Target, phosphoribosylanthranilate isomerase from Lewinellaceae (possibly a single domain of it): MLTTPLLAHGITHLTDARYFAAWHPDYLCFPLGEGGLSLDYFLAIREWVEGPVCVAELGGDAGTVHTAEELHTSGITHVMLDYGTDPTSFREAGIQVLTRMPVAGYQSALDIADQLNEVSGPILLDFTAGGITWSDLTDGHPFSPGMLKEMTGDRQIFLRIDLTPDEAHAATETVYGLALSGSSEEKVGYKSFDDLDDLLEALEEEI

Starting binder, a nanobody (VHH) of 113 residues: QVQLQESGGGLVQPGGSLRLSCAASGTSSRLDFVGWYRQAPGKERELVASITSDGEAMYAESVEGRFTISRDNVKNTLYLQMNSLKPEDTAMYYCRDWTTQSWGQGTQVTVSS

The predicted pose of the binder on its target:
Amino acid sequence: MLTTPLLAHGITHLTDARYFAAWHPDYLCFPLGEGGLSLDYFLAIREWVEGPVCVAELGGDAGTVHTAEELHTSGITHVMLDYGTDPTSFREAGIQVLTRMPVAGYQSALDIADQLNEVSGPILLDFTAGGITWSDLTDGHPFSPGMLKEMTGDRQIFLRIDLTPDEAHAATETVYGLALSGSSEEKVGYKSFDDLDDLLEALEEEI
Amino acid sequence: QVQLQESGGGLVQPGGSLRLSCAASGTSSRLDFVGWYRQAPGKERELVASITSDGEAMYAESVEGRFTISRDNVKNTLYLQMNSLKPEDTAMYYCRDWTTQSWGQGTQVTVSS
């Protein structure tokens, strides 16, 4: 059992979906549309997983390739939209919205706090987009973990940041939960869940 | 580019059996997560059965206990054994490879007295 809520994103294969499902995450997120899964593949995978909420990750084609009405009719209850995307059509269709929010290396704490105030619902806060590691934050670059904790408060923030197993526990005390990327096709073709196993085991029990 | 070719369809009486095959060819990797869909006239295409690369299977309620999906990884071939066929099983049956996003052209199954 994990000591923190988990969001797994970028999942493009059944094998990765089942791997993360065994860790009982809150969310499994699957890219749909250009470069992602077909809708029928998403629906097929969803039948093989039990427990987590399955989320359709939509990119810049949100609402055009698959309309909110089509997704709702297909039984999709949750989508993830890029920060800056208008969520109105999805919410009006009764679909809950998560936000993917990348952090660039040039953004200040004030910049991020302003963005957080513009959105509601769970957030995937992605420091990997700017190449920012946990040790960068502990060095105060671009800002400290303490500042991150203060600006995020009680929000359901799923932190996506490169972590070693040694850093995992400290990260869980800073925000609501963690986000992990699914094994990409290049990583799935490479092979193994070893790095994920080490991290998730560190989050399960202190060693 | 995976090419999928179904075979084994035909006309059968209620209670009869058929075995469908789906041969995969082309330059892409071997079959991975695959399944069978069917589409009856005037109906939407529906998932019938799916199978993982290591052979674990799942079925639609309407066919569970009557149909068996299987695969031969050496021959790169997917099968659907259909027993106790009913008129409502009449449909065009399609092979689907989700990983390569490939469809077969379909094979007709007709169950009538």

The site on the target was made up of the helical residues Leu14, Arg18, Asp40, Tyr41, Ala44, Ile45, Glu47 and Trp48, along with His13, Gly36 and Ser38 in loops. Residues are numbered sequentially along each chain, with no antibody numbering scheme. All structures and binding effects described here were predicted by computation, not measured.

In the starting model, the nanobody's Phe33 in CDR1 lay against a largely hydrophobic patch, and its CDR2 residues Ser50, Thr52, Glu56 and Met58 gathered around the target's Trp48. The target's Asp40 was held by framework Tyr37 and by Arg96 and Trp98 of CDR3. At the margins, the binder's Leu47 touched the target's Ala44, and its Gln101 hydrogen-bonded to the backbone of the target's Gly36. This design served as the first lead, and each candidate was made from the current lead and compared with it.

The first candidate carried M58Y, in CDR2, where methionine had rested against the target's Glu47 and Trp48. Computed binding went down sharply, and the model could not place the nanobody with confidence. An aromatic ring can be a good partner for tryptophan, but tyrosine is broad and rigid, and it may have been unable to follow the path of the slender methionine.

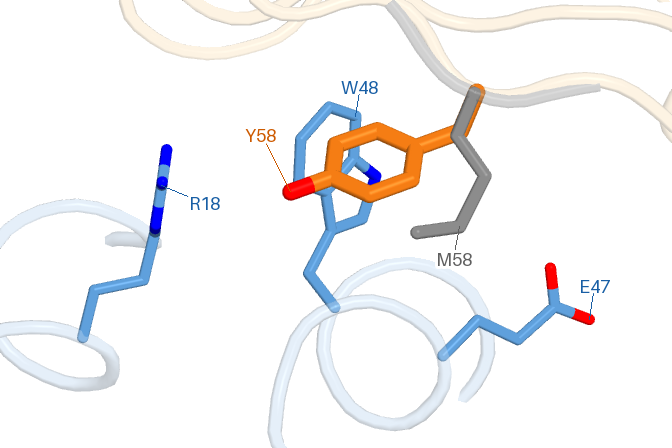
M58Y laid onto the lead's pose near the target's Arg18, Glu47 and Trp48, with the old side chain in gray, the new one in orange and target residues in blue. The close-ups each come from a single predicted structure, whose polar contacts are dashed; some don't hold up in repeat predictions, and the text doesn't count them.

S50Y replaced a CDR2 serine that both hydrogen-bonded to the target's Trp48 and lay against it. The calculation strongly disfavored this candidate, and no reliable pose emerged. Tyrosine retains a hydroxyl but carries it much farther from the backbone, so it probably gave up the bond while crowding the target helix.

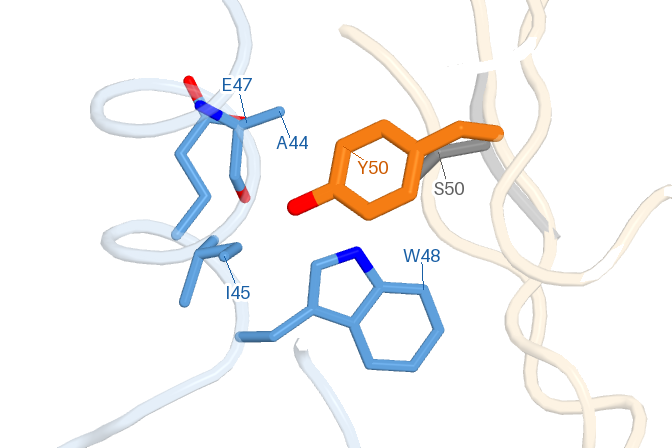
S50Y superimposed on the lead's pose, with the target's Ala44, Ile45, Glu47 and Trp48.

In CDR1, F33M exchanged the ring that contacted the target's Leu14, Tyr41, Ala44 and Trp48 for a flexible chain. The result was a large predicted loss, with the binding arrangement left uncertain. Methionine is hydrophobic too, but it lacks the flat face that presumably suited a patch bordered by aromatic residues.

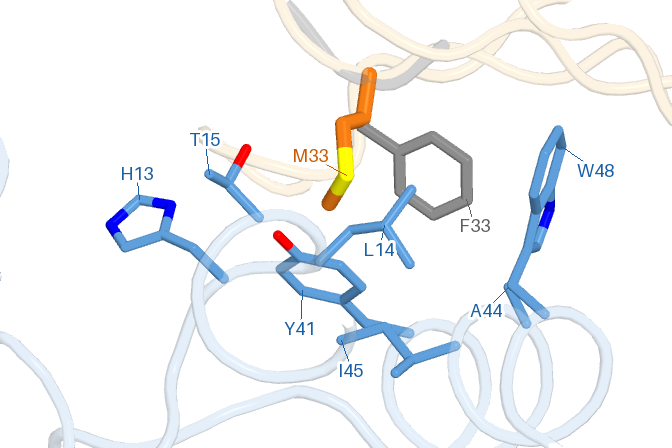
F33M overlaid on the lead's pose among the target's His13, Leu14, Thr15, Tyr41, Ala44, Ile45 and Trp48.

M58N put a short amide in place of the methionine lying along the target's Glu47 and Trp48. This candidate scored far below the lead and had no dependable pose. Asparagine may have been too short and polar to cover the tryptophan as methionine had.

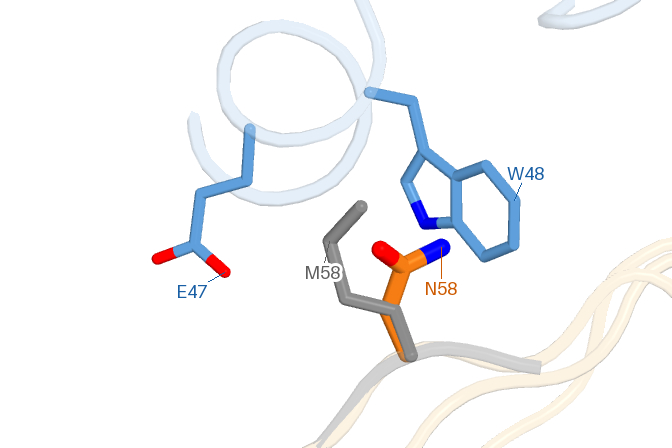
M58N laid onto the lead's pose beside the target's Glu47 and Trp48.

The mutation E56I altered the CDR2 glutamate that formed a salt bridge with the target's Arg18 and leaned on its Trp48. The modelled interface deteriorated badly, to the point that the nanobody's placement was unclear. Isoleucine cannot pair with arginine, which suggests that extra hydrophobic surface was a poor exchange for the negative charge.

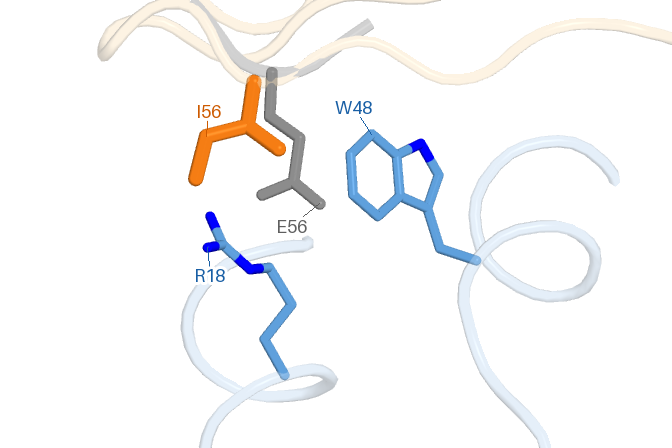
E56I with the target's Arg18 and Trp48.

With M58K, the methionine contacting the target's Glu47 and Trp48 became a lysine. Computed binding went up, and this candidate became the current lead. Lysine lay against the same residues. Unlike tyrosine or asparagine, it shares methionine's long, unbranched shape, which likely preserved the packing. Its positive charge may also have complemented Glu47, although no salt bridge appeared in the model.

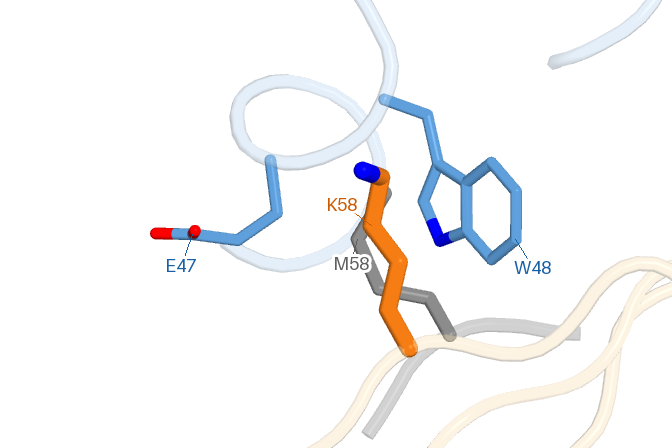
M58K alongside the target's Glu47 and Trp48.

On the lead that now held Lys58, T99Y changed a CDR3 threonine that only grazed the target's His13 and Tyr41. A steep predicted loss followed, and the model found no convincing pose. Light contact need not mean spare room, and the large ring may have disturbed either the fit or the CDR3 loop itself.

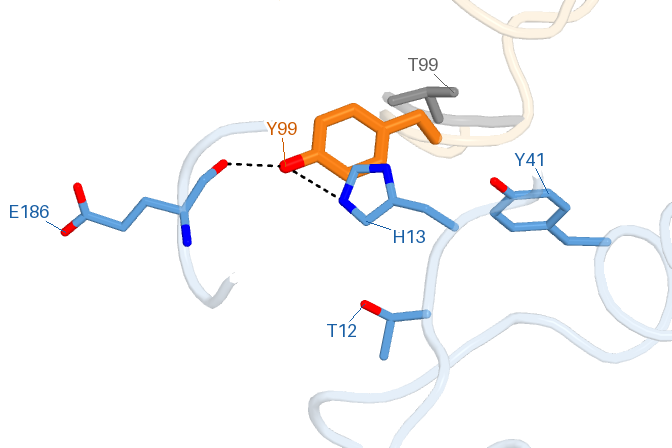
T99Y near the target's Thr12, His13, Tyr41 and Glu186.

S50T added a methyl group to the serine that hydrogen-bonded to the target's Trp48. The candidate scored well below the current lead, by a large margin, and could not be positioned reliably. Threonine keeps the hydroxyl at the same reach, so the likely difficulty was its branch, which could have crowded its neighbors or turned the hydroxyl away.

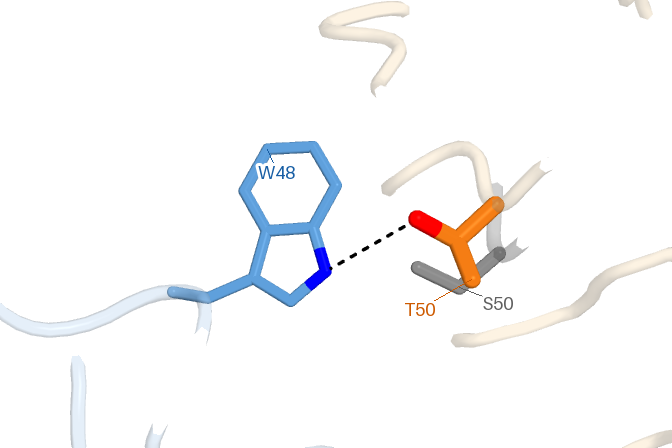
S50T next to the target's Trp48.

In CDR3, R96Y replaced the arginine that hydrogen-bonded to the target's Ser38 and formed a salt bridge with its Asp40. This was heavily disfavored by the calculation, which gave no trustworthy arrangement of the complex. Tyrosine can donate a hydrogen bond, but it has no positive charge, and the aspartate probably missed that counterpart.

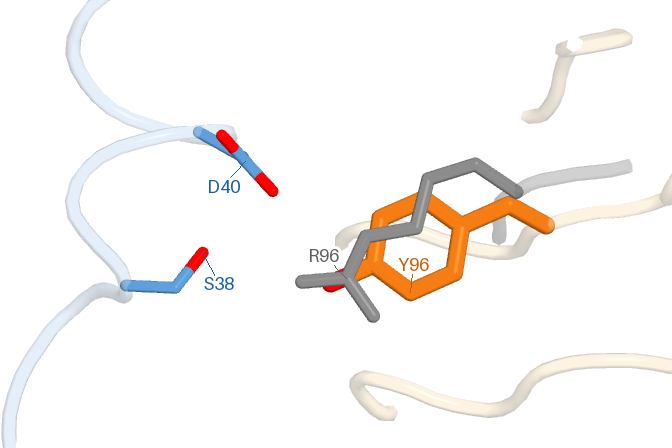
R96Y with the target's Ser38 and Asp40.

R96I substituted a branched hydrocarbon for the same arginine, the partner of the target's Ser38 and Asp40. Computed binding went down, though less steeply than with tyrosine. Ile96 made no consistent contact with the target. The binder's Tyr37 and Trp98 lost their hydrogen bonds to Asp40, and its Lys58 came away from the target's Glu47. Meanwhile, Arg45 of the nanobody formed a new salt bridge with Asp40, which may have softened the loss. Both substitutions suggested that Arg96 helped organize the polar contacts around that aspartate.

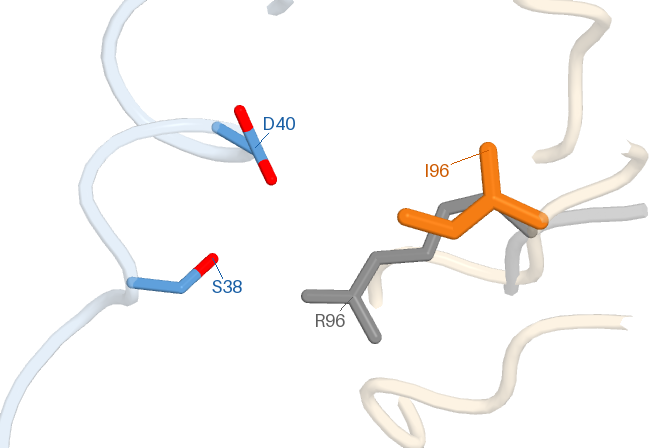
R96I with the target's Ser38 and Asp40.

T99V swapped a hydroxyl for a methyl group on the threonine that brushed the target's His13 and Tyr41. The modelled interface improved, and the candidate took over as lead, carrying M58K+T99V. Valine touched the same residues just as lightly, so the contacts did not explain the gain. One possibility is that it kept the compact, branched shape that tyrosine lacked, while sparing a hydroxyl the cost of being partly shielded from water.

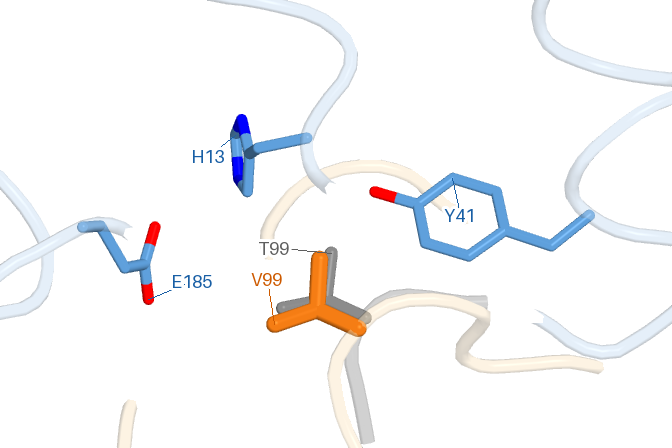
T99V near the target's His13, Tyr41 and Glu185.

In this lead, the binder's Ser50 still hydrogen-bonded to the target's Trp48, and S50R put a long, charged side chain in its place. The predicted loss was large, and no credible pose was obtained. The target's Glu47 was nearby as a possible partner, but arginine was probably too big for a spot that had not accommodated threonine.

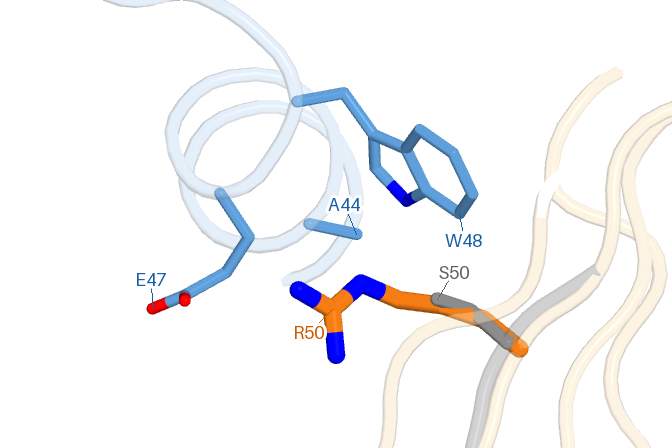
S50R superimposed on the lead's pose, with the target's Ala44, Glu47 and Trp48.

R30I changed a CDR1 arginine that had no lasting contact with the target. The candidate scored far below the current lead. Ile30 settled against the target's Gly189, and the binder's Asp32 gained packing with the target's His13 and hydrogen bonds to its Thr15 and the backbone of its Leu14. However, the binder lost the Tyr37 bond to Asp40, the Ser50 bond to Trp48 and the Lys58 contact with Glu47. The nanobody seemed to have shifted, gaining contacts around CDR1 at the expense of more valuable ones.

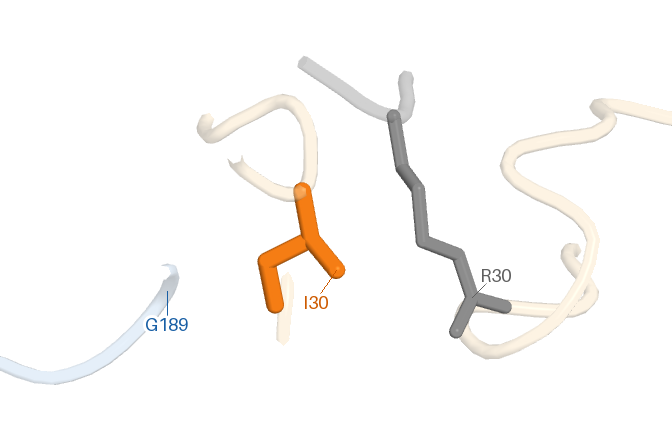
R30I beside the target's Gly189.

S50M offered a flexible, nonpolar side chain in place of the serine bonded to the target's Trp48. Computed binding dropped a long way, and the pose was again uncertain. Methionine could not reproduce the hydroxyl's bond and needed more space. Together with tyrosine, threonine and arginine, it pointed to a position with room for little more than serine.

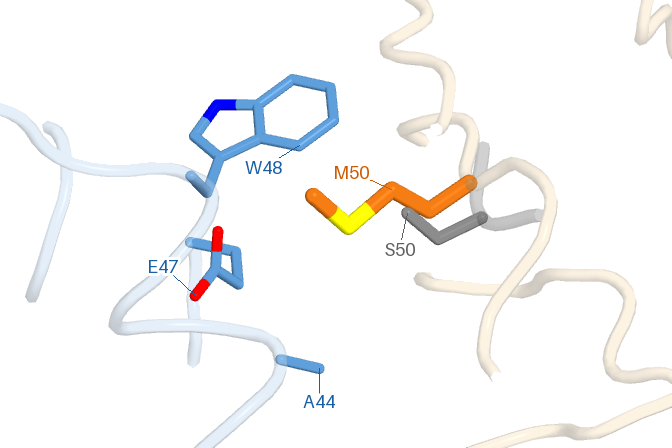
S50M overlaid on the lead's pose near the target's Ala44, Glu47 and Trp48.

F33M was then made on the M58K+T99V lead, in which the phenylalanine contacted the target's Leu14, Tyr41, Ala44, Ile45 and Trp48. The modelled interface deteriorated severely, as it had with this mutation in the starting design. This time a pose could be examined, and Met33 still reached Leu14, Tyr41 and Trp48 but not Ala44 or Ile45. Elsewhere, the changes matched those seen with R30I: the binder's Asp32 engaged the target's His13, Leu14 and Thr15, while Tyr37, Ser50 and Lys58 let go of Asp40, Trp48 and Glu47, respectively. The ring therefore appeared both to fill the patch and to keep the nanobody seated.

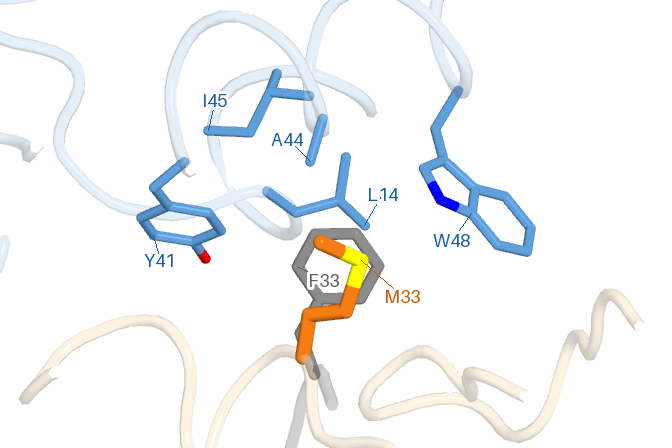
F33M among the target's Leu14, Tyr41, Ala44, Ile45 and Trp48.

The best design overall carried M58K+T99V and had this sequence: QVQLQESGGGLVQPGGSLRLSCAASGTSSRLDFVGWYRQAPGKERELVASITSDGEAKYAESVEGRFTISRDNVKNTLYLQMNSLKPEDTAMYYCRDWVTQSWGQGTQVTVSS

It scored far above the starting design, and its predicted interface was of moderate confidence. Most of the original contacts remained, although the binder's Leu47 no longer packed against the target's Ala44. The binder's Phe33 now also reached the target's Ile45, and its Asp32 hydrogen-bonded to the target's His13.

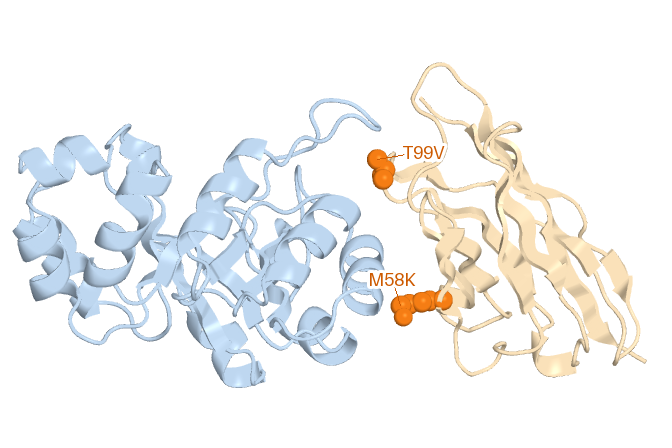
The whole final complex, with the target in pale blue, the binder in pale orange and the side chains that differ from the start as orange spheres.

Against this target, the predictions favored a binder with an aromatic ring at position 33, covering the patch from Leu14 to Trp48. Around the target's Trp48, they favored a small serine at 50 for the hydrogen bond, an acidic residue at 56 to pair with the target's Arg18, and a long, unbranched side chain at 58, with lysine the best of those tried beside the target's Glu47. The target's Asp40 was best served by arginine at 96, supported by the binder's Tyr37 and Trp98, though those supporting residues were never varied. At position 99, compact, nonpolar valine was preferred.

The calculations argued against enlarging Ser50, placing a large ring at 58 or 99, shortening 58 to asparagine, replacing the Phe33 ring with a flexible chain, or removing the charges at 56 and 96. They also favored keeping the binder's Arg30 despite its lack of steady contact, and disfavored new CDR1 contacts that came with a weaker modelled hold on the target's Asp40, Glu47 and Trp48.